User: An isoleucine in a strand near the target's C-terminus touches both chains of the starting antibody Fv. The target is an archaeal DUF504 domain-containing protein, possibly just one domain of it. What surrounds that isoleucine?

Target: MAKKGVIEEIFSKARFADDAKKYTILYRDFKKIKETTLPEFIKESNNFQTIPITRIEIIKKNHRILFEKNRQRSD

Starting Fv: VH: QVQLQQPGSELVRPGASVKLSCKASGYTFTSRILHWVKQRPGQGLEWIGNILPSSGNTNYNEKFKRKATLTVDTSSNTAYMELSSLTSEDSAVYFCTVTWGIYWGQGTSVTVSS VL: DVVMTQTPLSLPVSLGDQASISCRSSQSLLIANGNNLLHWYLQKPGQSPKLLIYKATNRDSGVPDRFSGSGSGTDFTLKISRVEAEDLGVYFCSQTVETPWTFGGGTKLEIK

Co-folded model of the target and the binder:
Amino acid sequence: MAKKGVIEEIFSKARFADDAKKYTILYRDFKKIKETTLPEFIKESNNFQTIPITRIEIIKKNHRILFEKNRQRSD
Amino acid sequence: QVQLQQPGSELVRPGASVKLSCKASGYTFTSRILHWVKQRPGQGLEWIGNILPSSGNTNYNEKFKRKATLTVDTSSNTAYMELSSLTSEDSAVYFCTVTWGIYWGQGTSVTVSS
Amino acid sequence: DVVMTQTPLSLPVSLGDQASISCRSSQSLLIANGNNLLHWYLQKPGQSPKLLIYKATNRDSGVPDRFSGSGSGTDFTLKISRVEAEDLGVYFCSQTVETPWTFGGGTKLEIK
């Protein structure tokens, strides 16, 4: 939960003070990493209920990383 | 252990195309973004683009958008980069890399010769 | 694109000397969770780049402690406290904060 505030702060800014469609979410789905926009992630996750925020690995705005969870050298 | 295997060299003619391979092992291929990097003799490193193997989605450096085409074959854990309309400017070493640049292939030296 | 400016281009040393290499970016490399996405590599002739330092200050596994990285935001430094023969080659900084990734022009560490 140490990163809970950072992700929630980014999402609050994206949804209420910026263009959410410019934000890209990379998240872990079992052994795959998937990519979608923030509005689509909200829809697919049923407002973060079926895909929790803890699955998010990277948040980008356009091509720039805003948040990166951690990088593992090995699986 | 993560490994990326690339052929050592390719000799090709101007105007032709070449398809470079990068065979991955030691990790789940669909779990990491794979990137391609160009290095010309005496020049720095240039990022070409990346590919998300789980979907085939690509991002390209604008400089290479009409030069390079990135694909994957998940059944063989192999990434490919096709370089088209080759010129002498394309003579370079081409690397694949994963895990944000921790693991690199040995590079393929492409020589474009008349 | 983020421009990476690396100095010096050539750094002649005697074995045992301290070496210092500078990397400056045109934009901040600091992201929201406090990491600087700036990395240092050593490349020897005919080889691929080998990671030395990631996220500005963290030594990769197996990298000797004579290598240290420092800096934040736009200004970064790699130091080698006592240069050994195995340290010779070309050093690159890189940023992964945005695509395209961009690299410094390189610093050749060589015997004078």

Advisor: That is I65, in a stretch from H63 to E68 held mainly by the light chain (LC). The heavy chain (HC) meets K32 to K34, and both chains reach R73. Numbering is sequential along each chain, and residues without HC or LC are the target's. All structures and outcomes here come from a prediction model, with nothing measured in an assay.

User: What does HC R32L with LC L29Y do?

Advisor: HC R32 grazes I33, S74 and D75, while LC L29 brushes R64. The pair is predicted to weaken binding greatly, leaving no reliable pose. Such faint contacts don't explain it, and either substitution could be responsible.

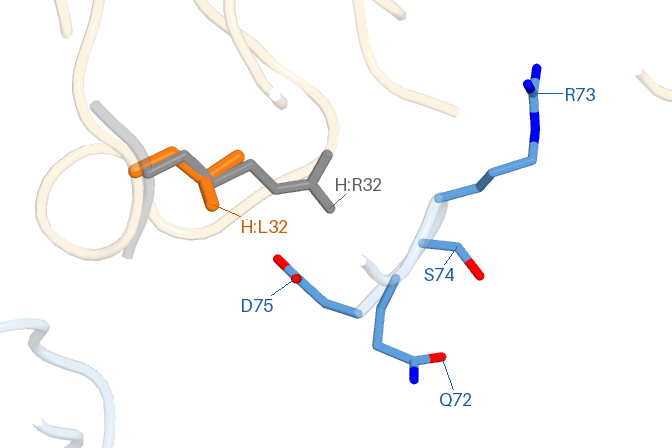
HC R32L overlaid on the earlier pose near R73, S74 and D75, with the old side chain gray, the new one orange and target residues blue. Throughout, dashed lines are the polar contacts of just the one model drawn; the text goes by what most predictions agree on, which may be fewer bonds.

User: And LC K55E?

Advisor: LC K55 lies at the edge of E68 and R71. The substitution is predicted to strengthen binding, making this the best design so far. LC Y54 now rests against R71, though HC S54 loses its packing on K32. The new glutamate sits near the like-charged E68, so any benefit may be indirect.

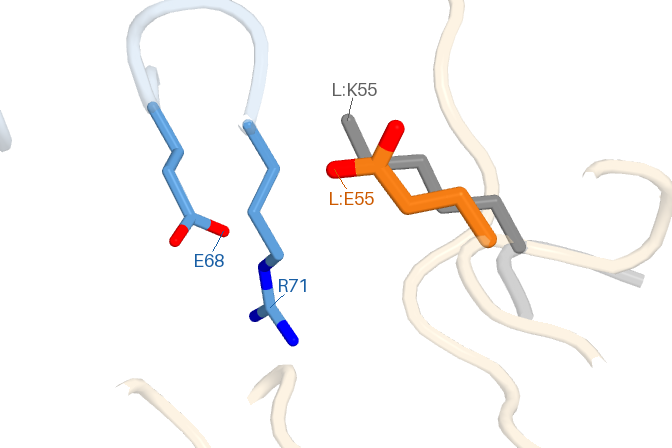
LC K55E beside E68 and R71.

User: What about LC Y54F on that design?

Advisor: LC Y54 is the framework tyrosine against R71. Removing its hydroxyl is predicted to be very harmful, and the model cannot place the mutant confidently. The hydroxyl may matter, although no hydrogen bond to the target accounts for that.

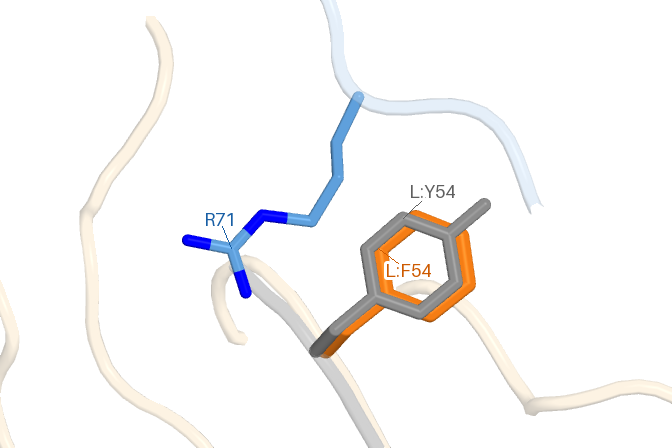
LC Y54F overlaid on the earlier pose beside R71.

User: How does LC I31H fare?

Advisor: LC I31 nestles against I65, F67 and E68. Predicted binding weakens sharply, with no dependable pose. A polar ring probably suits this largely hydrophobic patch less well than a branched aliphatic side chain.

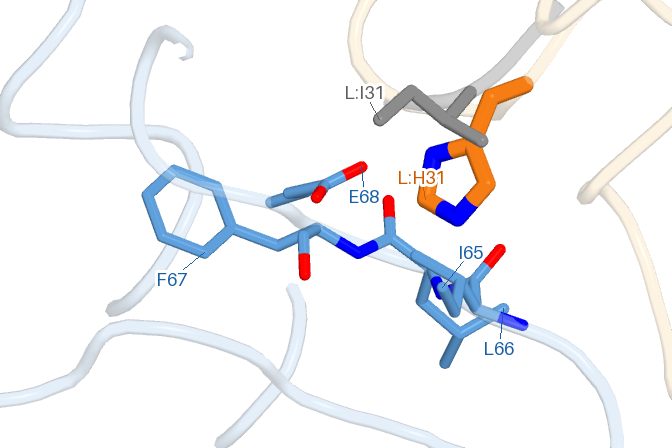
LC I31H overlaid on the earlier pose along I65 to E68.

User: And LC Y54W?

Advisor: This replaces the same tyrosine on R71. It is predicted to weaken binding severely, and the pose becomes uncertain. With both phenylalanine and tryptophan faring poorly, this design seems to need tyrosine's particular shape and polarity.

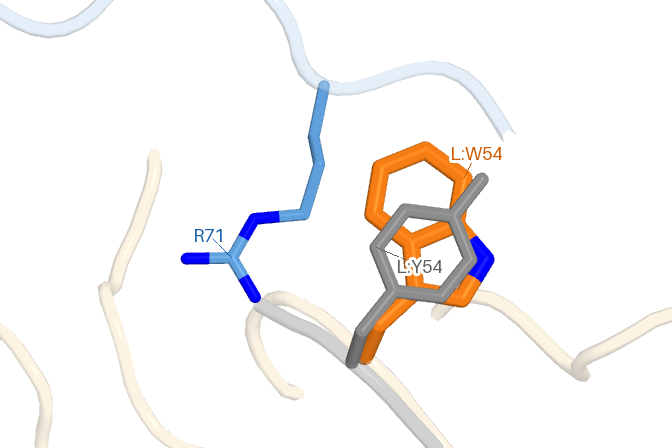
LC Y54W overlaid on the earlier pose next to R71.

User: What happens with LC A32Y and LC E55K?

Advisor: LC A32 shares a backbone hydrogen bond with L66, and LC E55 sits near E68. The pair is predicted to be helpful and becomes the best design so far. LC Y32 keeps the backbone bond and adds packing on I10 and L66. HC Y103 bonds to the backbone of R73, while LC Y54 leaves R71. With the original lysine restored, only LC A32Y separates this design from the start, so the ring covering hydrophobic surface likely explains the gain.

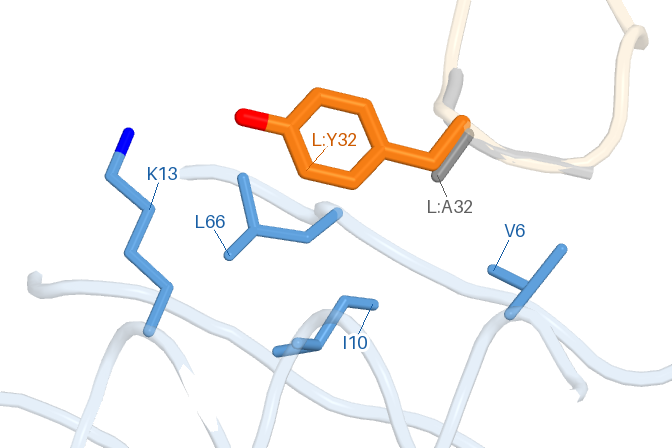
LC A32Y among V6, I10, K13 and L66.

User: What about HC N57S with LC Y32H?

Advisor: HC N57 only skims E35, whereas LC Y32 lies on I10 and L66. A large loss of binding is predicted, with no trustworthy pose. Histidine may cover that hydrophobic surface poorly, but the two substitutions can't be separated.

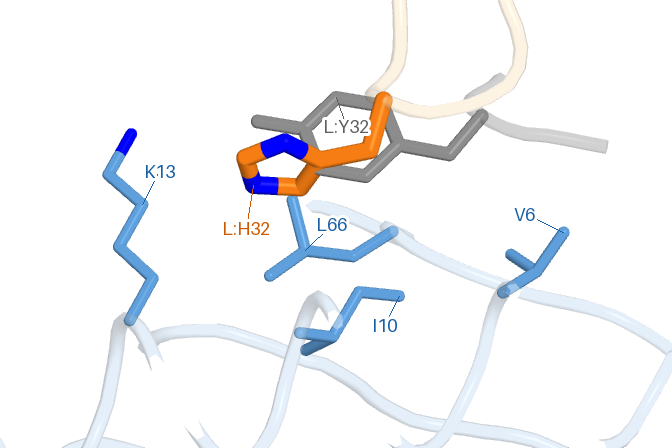
LC Y32H near V6, I10, K13 and L66.

User: And HC L52H?

Advisor: HC L52 leans on I33 and E35. The substitution is predicted to be harmful. Histidine hydrogen-bonds to E35 but gives up I33, and HC I33 loses contact with the target's L26. The polar bond apparently doesn't repay the lost hydrophobic packing.

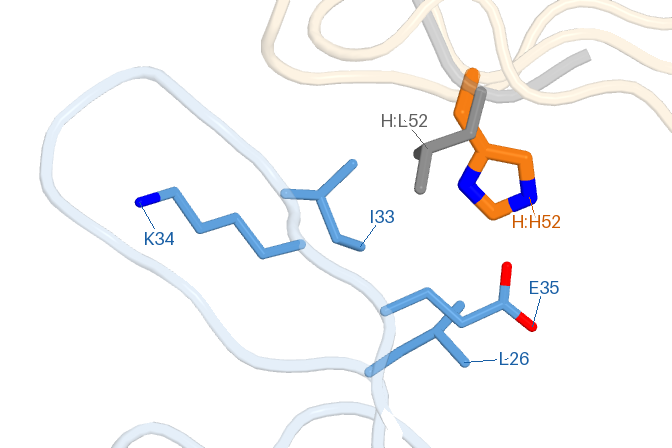
HC L52H beside L26, I33, K34 and E35.

User: How about HC I102R with LC E98D?

Advisor: HC I102 sits against R73, and LC E98 forms a salt bridge with R64. Together the substitutions are predicted to weaken binding. The arginine finds no lasting contact, and HC Y103 also lets go of R73. The shorter aspartate touches H63 and R64 without the salt bridge. Repulsion from R73 and the lost charge pair are both plausible causes.

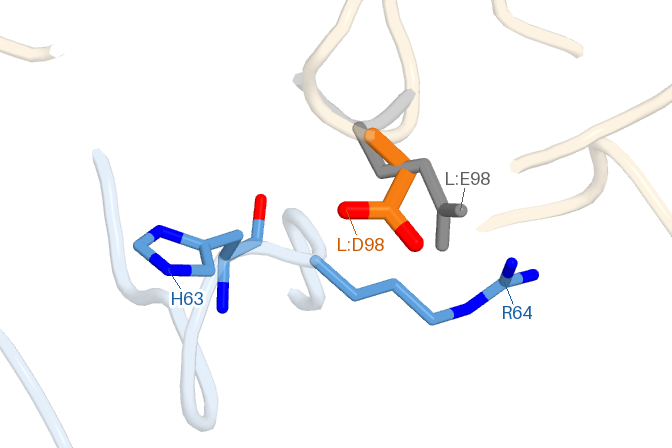
LC E98D next to H63 and R64.

User: What does HC S31K with HC R32Y do?

Advisor: HC S31 lightly touches R28, K31, K32 and I33, and HC R32 grazes I33 and D75. The mutant is predicted to bind far more weakly and has no convincing pose. Lysine could be repelled by this basic patch, though the tyrosine may contribute.

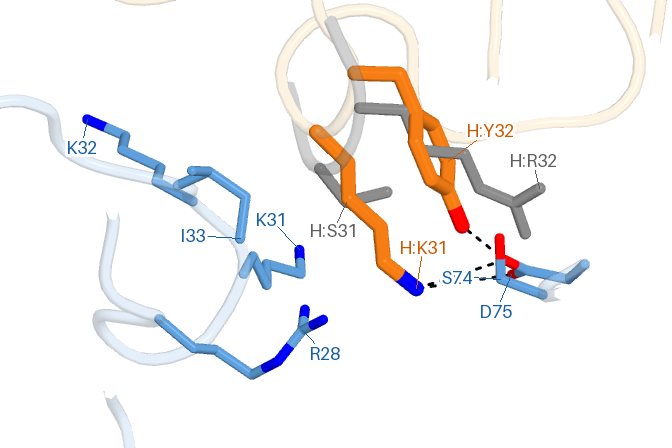
HC S31K and HC R32Y near R28, K31, K32, I33 and D75.

User: And HC R32Y with HC W100T?

Advisor: HC R32 has those same faint contacts, and HC W100 now just brushes E68 and R71. This combination is predicted to be harmful. Threonine hydrogen-bonds to R71 and the tyrosine skims R28 and I33, but HC Y103 loses R73, which may be the cost. A pose survives, hinting that HC R32Y alone doesn't explain the previous mutant's collapse.

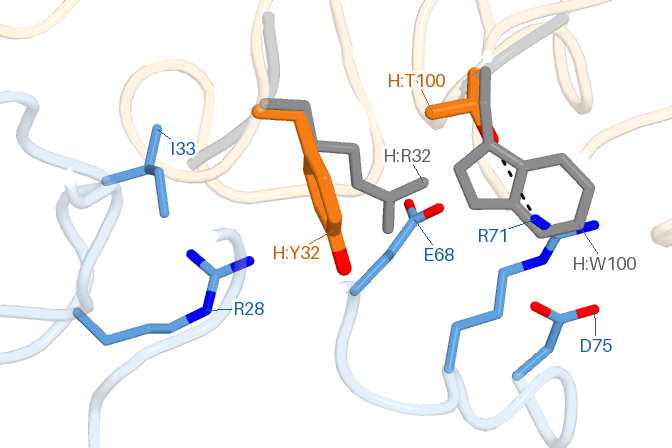
HC R32Y and HC W100T with R28, I33, E68, R71 and D75.

User: What about LC S28A with LC L37Q?

Advisor: The backbone of LC S28 hydrogen-bonds to R64, and LC L37 presses on I65. Binding is predicted to weaken drastically, and the model settles on no clear pose. Alanine can still make a backbone bond, so polar glutamine against I65 is the likelier cause, though it isn't tested alone.

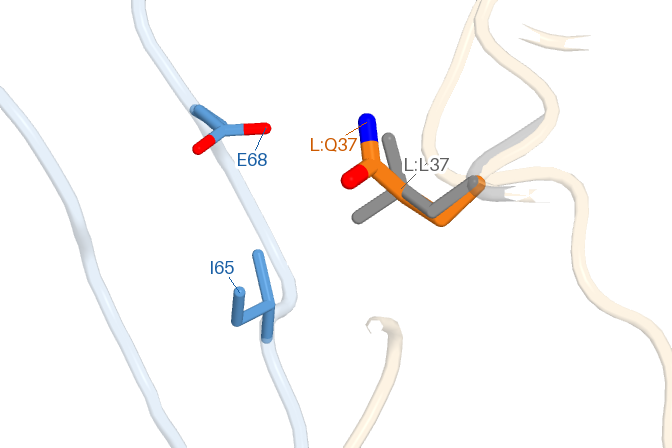
LC L37Q overlaid on the earlier pose near I65 and E68.

User: How does HC T28I with HC W100K fare?

Advisor: HC T28 rests on K31, while HC W100 has only its light contact with E68 and R71. The pair is predicted to strengthen binding and is carried forward as the best design so far. Isoleucine stays on K31, and lysine packs against E68 and forms a salt bridge with it, although HC Y103 loses its hold on R73. The new charge pair is an appealing explanation, but neither substitution is isolated.

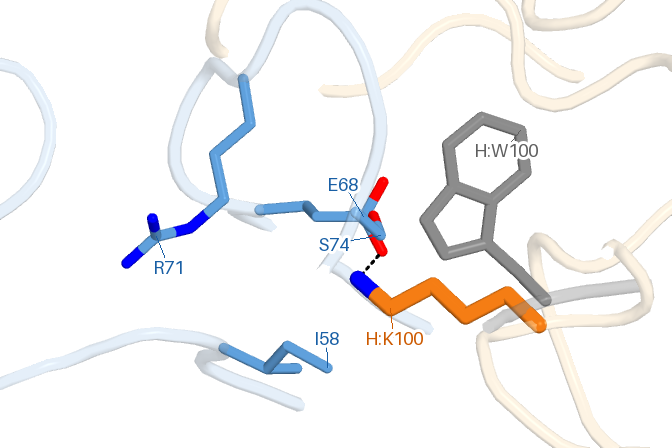
HC W100K among I58, E68, R71 and S74.

User: And HC Y103R?

Advisor: HC Y103 now only grazes R73. The substitution is predicted to be harmless but no improvement, so tyrosine stays. Arginine forms a salt bridge with D75, which may be worth little at the target's probably mobile end.

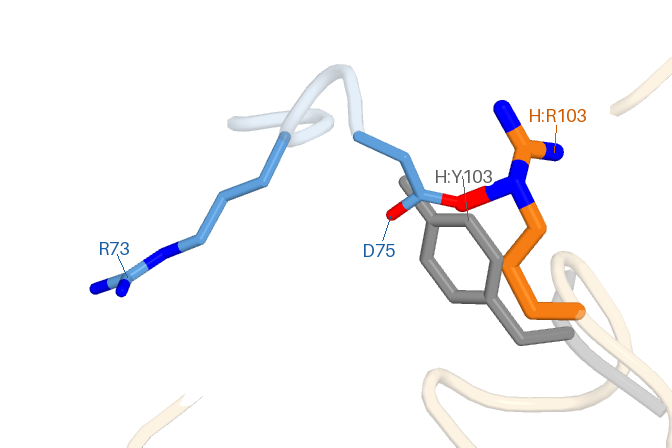
HC Y103R near R73 and D75.

User: What happens with HC S31H and HC R32K?

Advisor: HC S31 bonds through its backbone to R28, and HC R32 skims I33 and D75. Weaker binding is predicted. Histidine instead lies against K31 and bonds to its backbone, while lysine makes no stable contact. Losing the R28 bond may matter, but either substitution could be the cause.

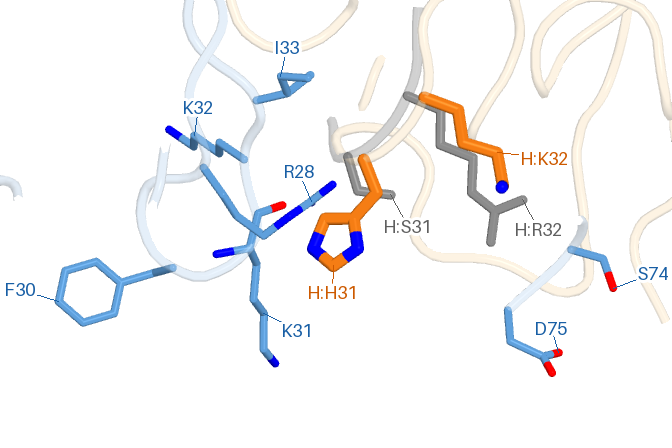
HC S31H and HC R32K near R28, K31, K32, I33 and D75.

User: How about HC L52K with HC Y103G?

Advisor: HC L52 spans I33, K34 and E35, and HC Y103 brushes R73. This mutant is predicted to be very harmful to binding. Lysine forms a salt bridge with E35 but abandons I33 and K34, glycine has no lasting contact, and HC K100 stops packing on E68. As with histidine, trading I33 for a polar bond looks costly, though glycine may also loosen the loop.

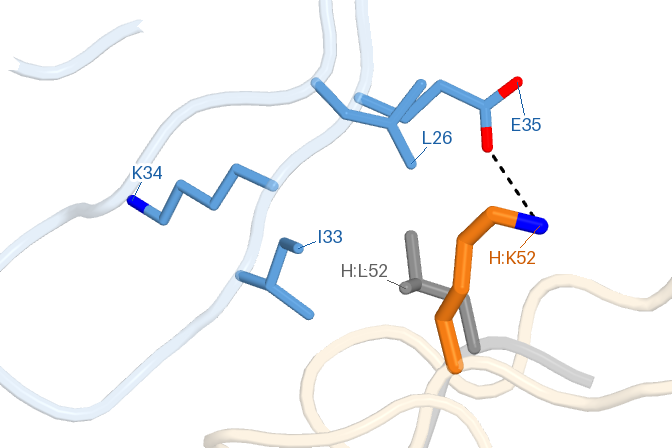
HC L52K beside L26, I33, K34 and E35.

User: And HC Y103P?

Advisor: Again the tyrosine gives up only a faint touch on R73. Predicted binding is about unchanged, and the substitution isn't kept. Proline makes no steady contact, HC K100 loses E68 and HC I102 loses R73, while HC R32 gains a salt bridge with D75. These shifts may offset one another, which cautions against crediting the E68 bridge too heavily.

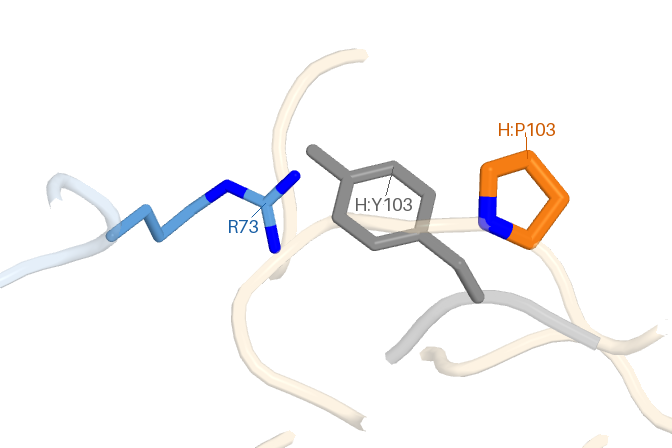
HC Y103P next to R73.

User: What does HC L52M with LC T99A do?

Advisor: HC L52 covers I33 to E35, and LC T99 shares a backbone hydrogen bond with H63. The pair is predicted to weaken binding. Methionine keeps leucine's contacts and adds L26, and alanine keeps the backbone bond, so the contacts don't explain the loss.

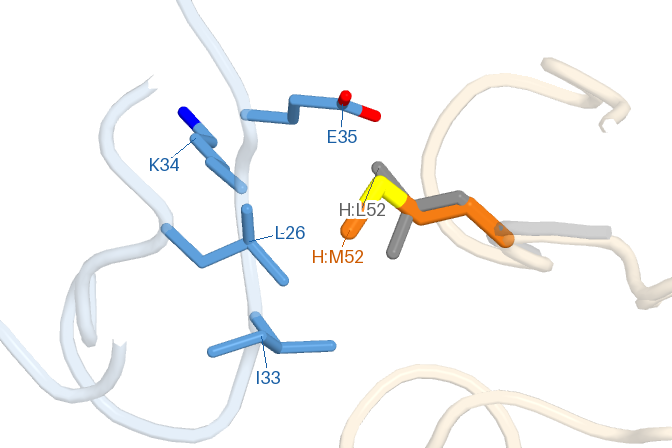
HC L52M against L26, I33, K34 and E35.

User: Which design is best overall, and what does this target want?

Advisor: The best carries HC T28I, HC W100K and LC A32Y. It is predicted to bind much more strongly than the start, with moderate confidence in the modelled interface.

Final Fv: VH: QVQLQQPGSELVRPGASVKLSCKASGYIFTSRILHWVKQRPGQGLEWIGNILPSSGNTNYNEKFKRKATLTVDTSSNTAYMELSSLTSEDSAVYFCTVTKGIYWGQGTSVTVSS VL: DVVMTQTPLSLPVSLGDQASISCRSSQSLLIYNGNNLLHWYLQKPGQSPKLLIYKATNRDSGVPDRFSGSGSGTDFTLKISRVEAEDLGVYFCSQTVETPWTFGGGTKLEIK

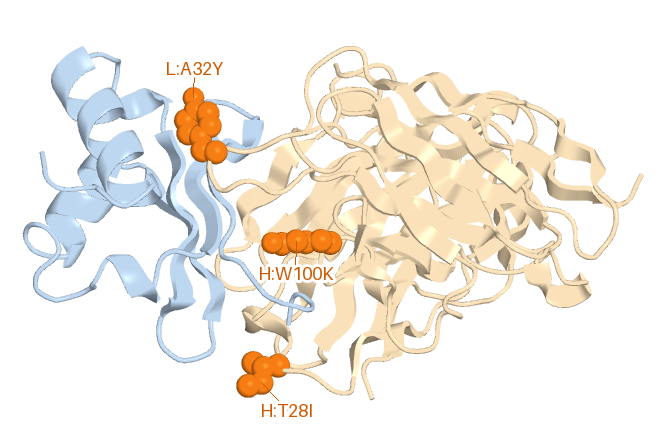
The whole final complex, with the target pale blue, the binder pale orange and side chains that differ from the start as orange spheres.

The predictions favor backbone hydrogen bonds along H63 to E68, made by LC T99, V97, Y32 and N33, with hydrophobic side chains alongside: LC I31 and L37 on I65, and an aromatic LC Y32 on I10 and L66. At the other strand, they favor HC T30 and S54 bonding to the backbone of I33, a small HC S31 by R28, and leucine at HC 52.

The favored design also pairs LC E98 with R64, LC D60 with R73, and HC K100 and LC K55 with E68, though no mutant establishes the worth of any one bridge. HC 103 tolerates arginine or proline. The predictions argue against polar residues on the hydrophobic patches, trading I33 packing for a bond to E35, replacing LC Y54 and, more tentatively, adding positive charge beside R28, K31 or R73.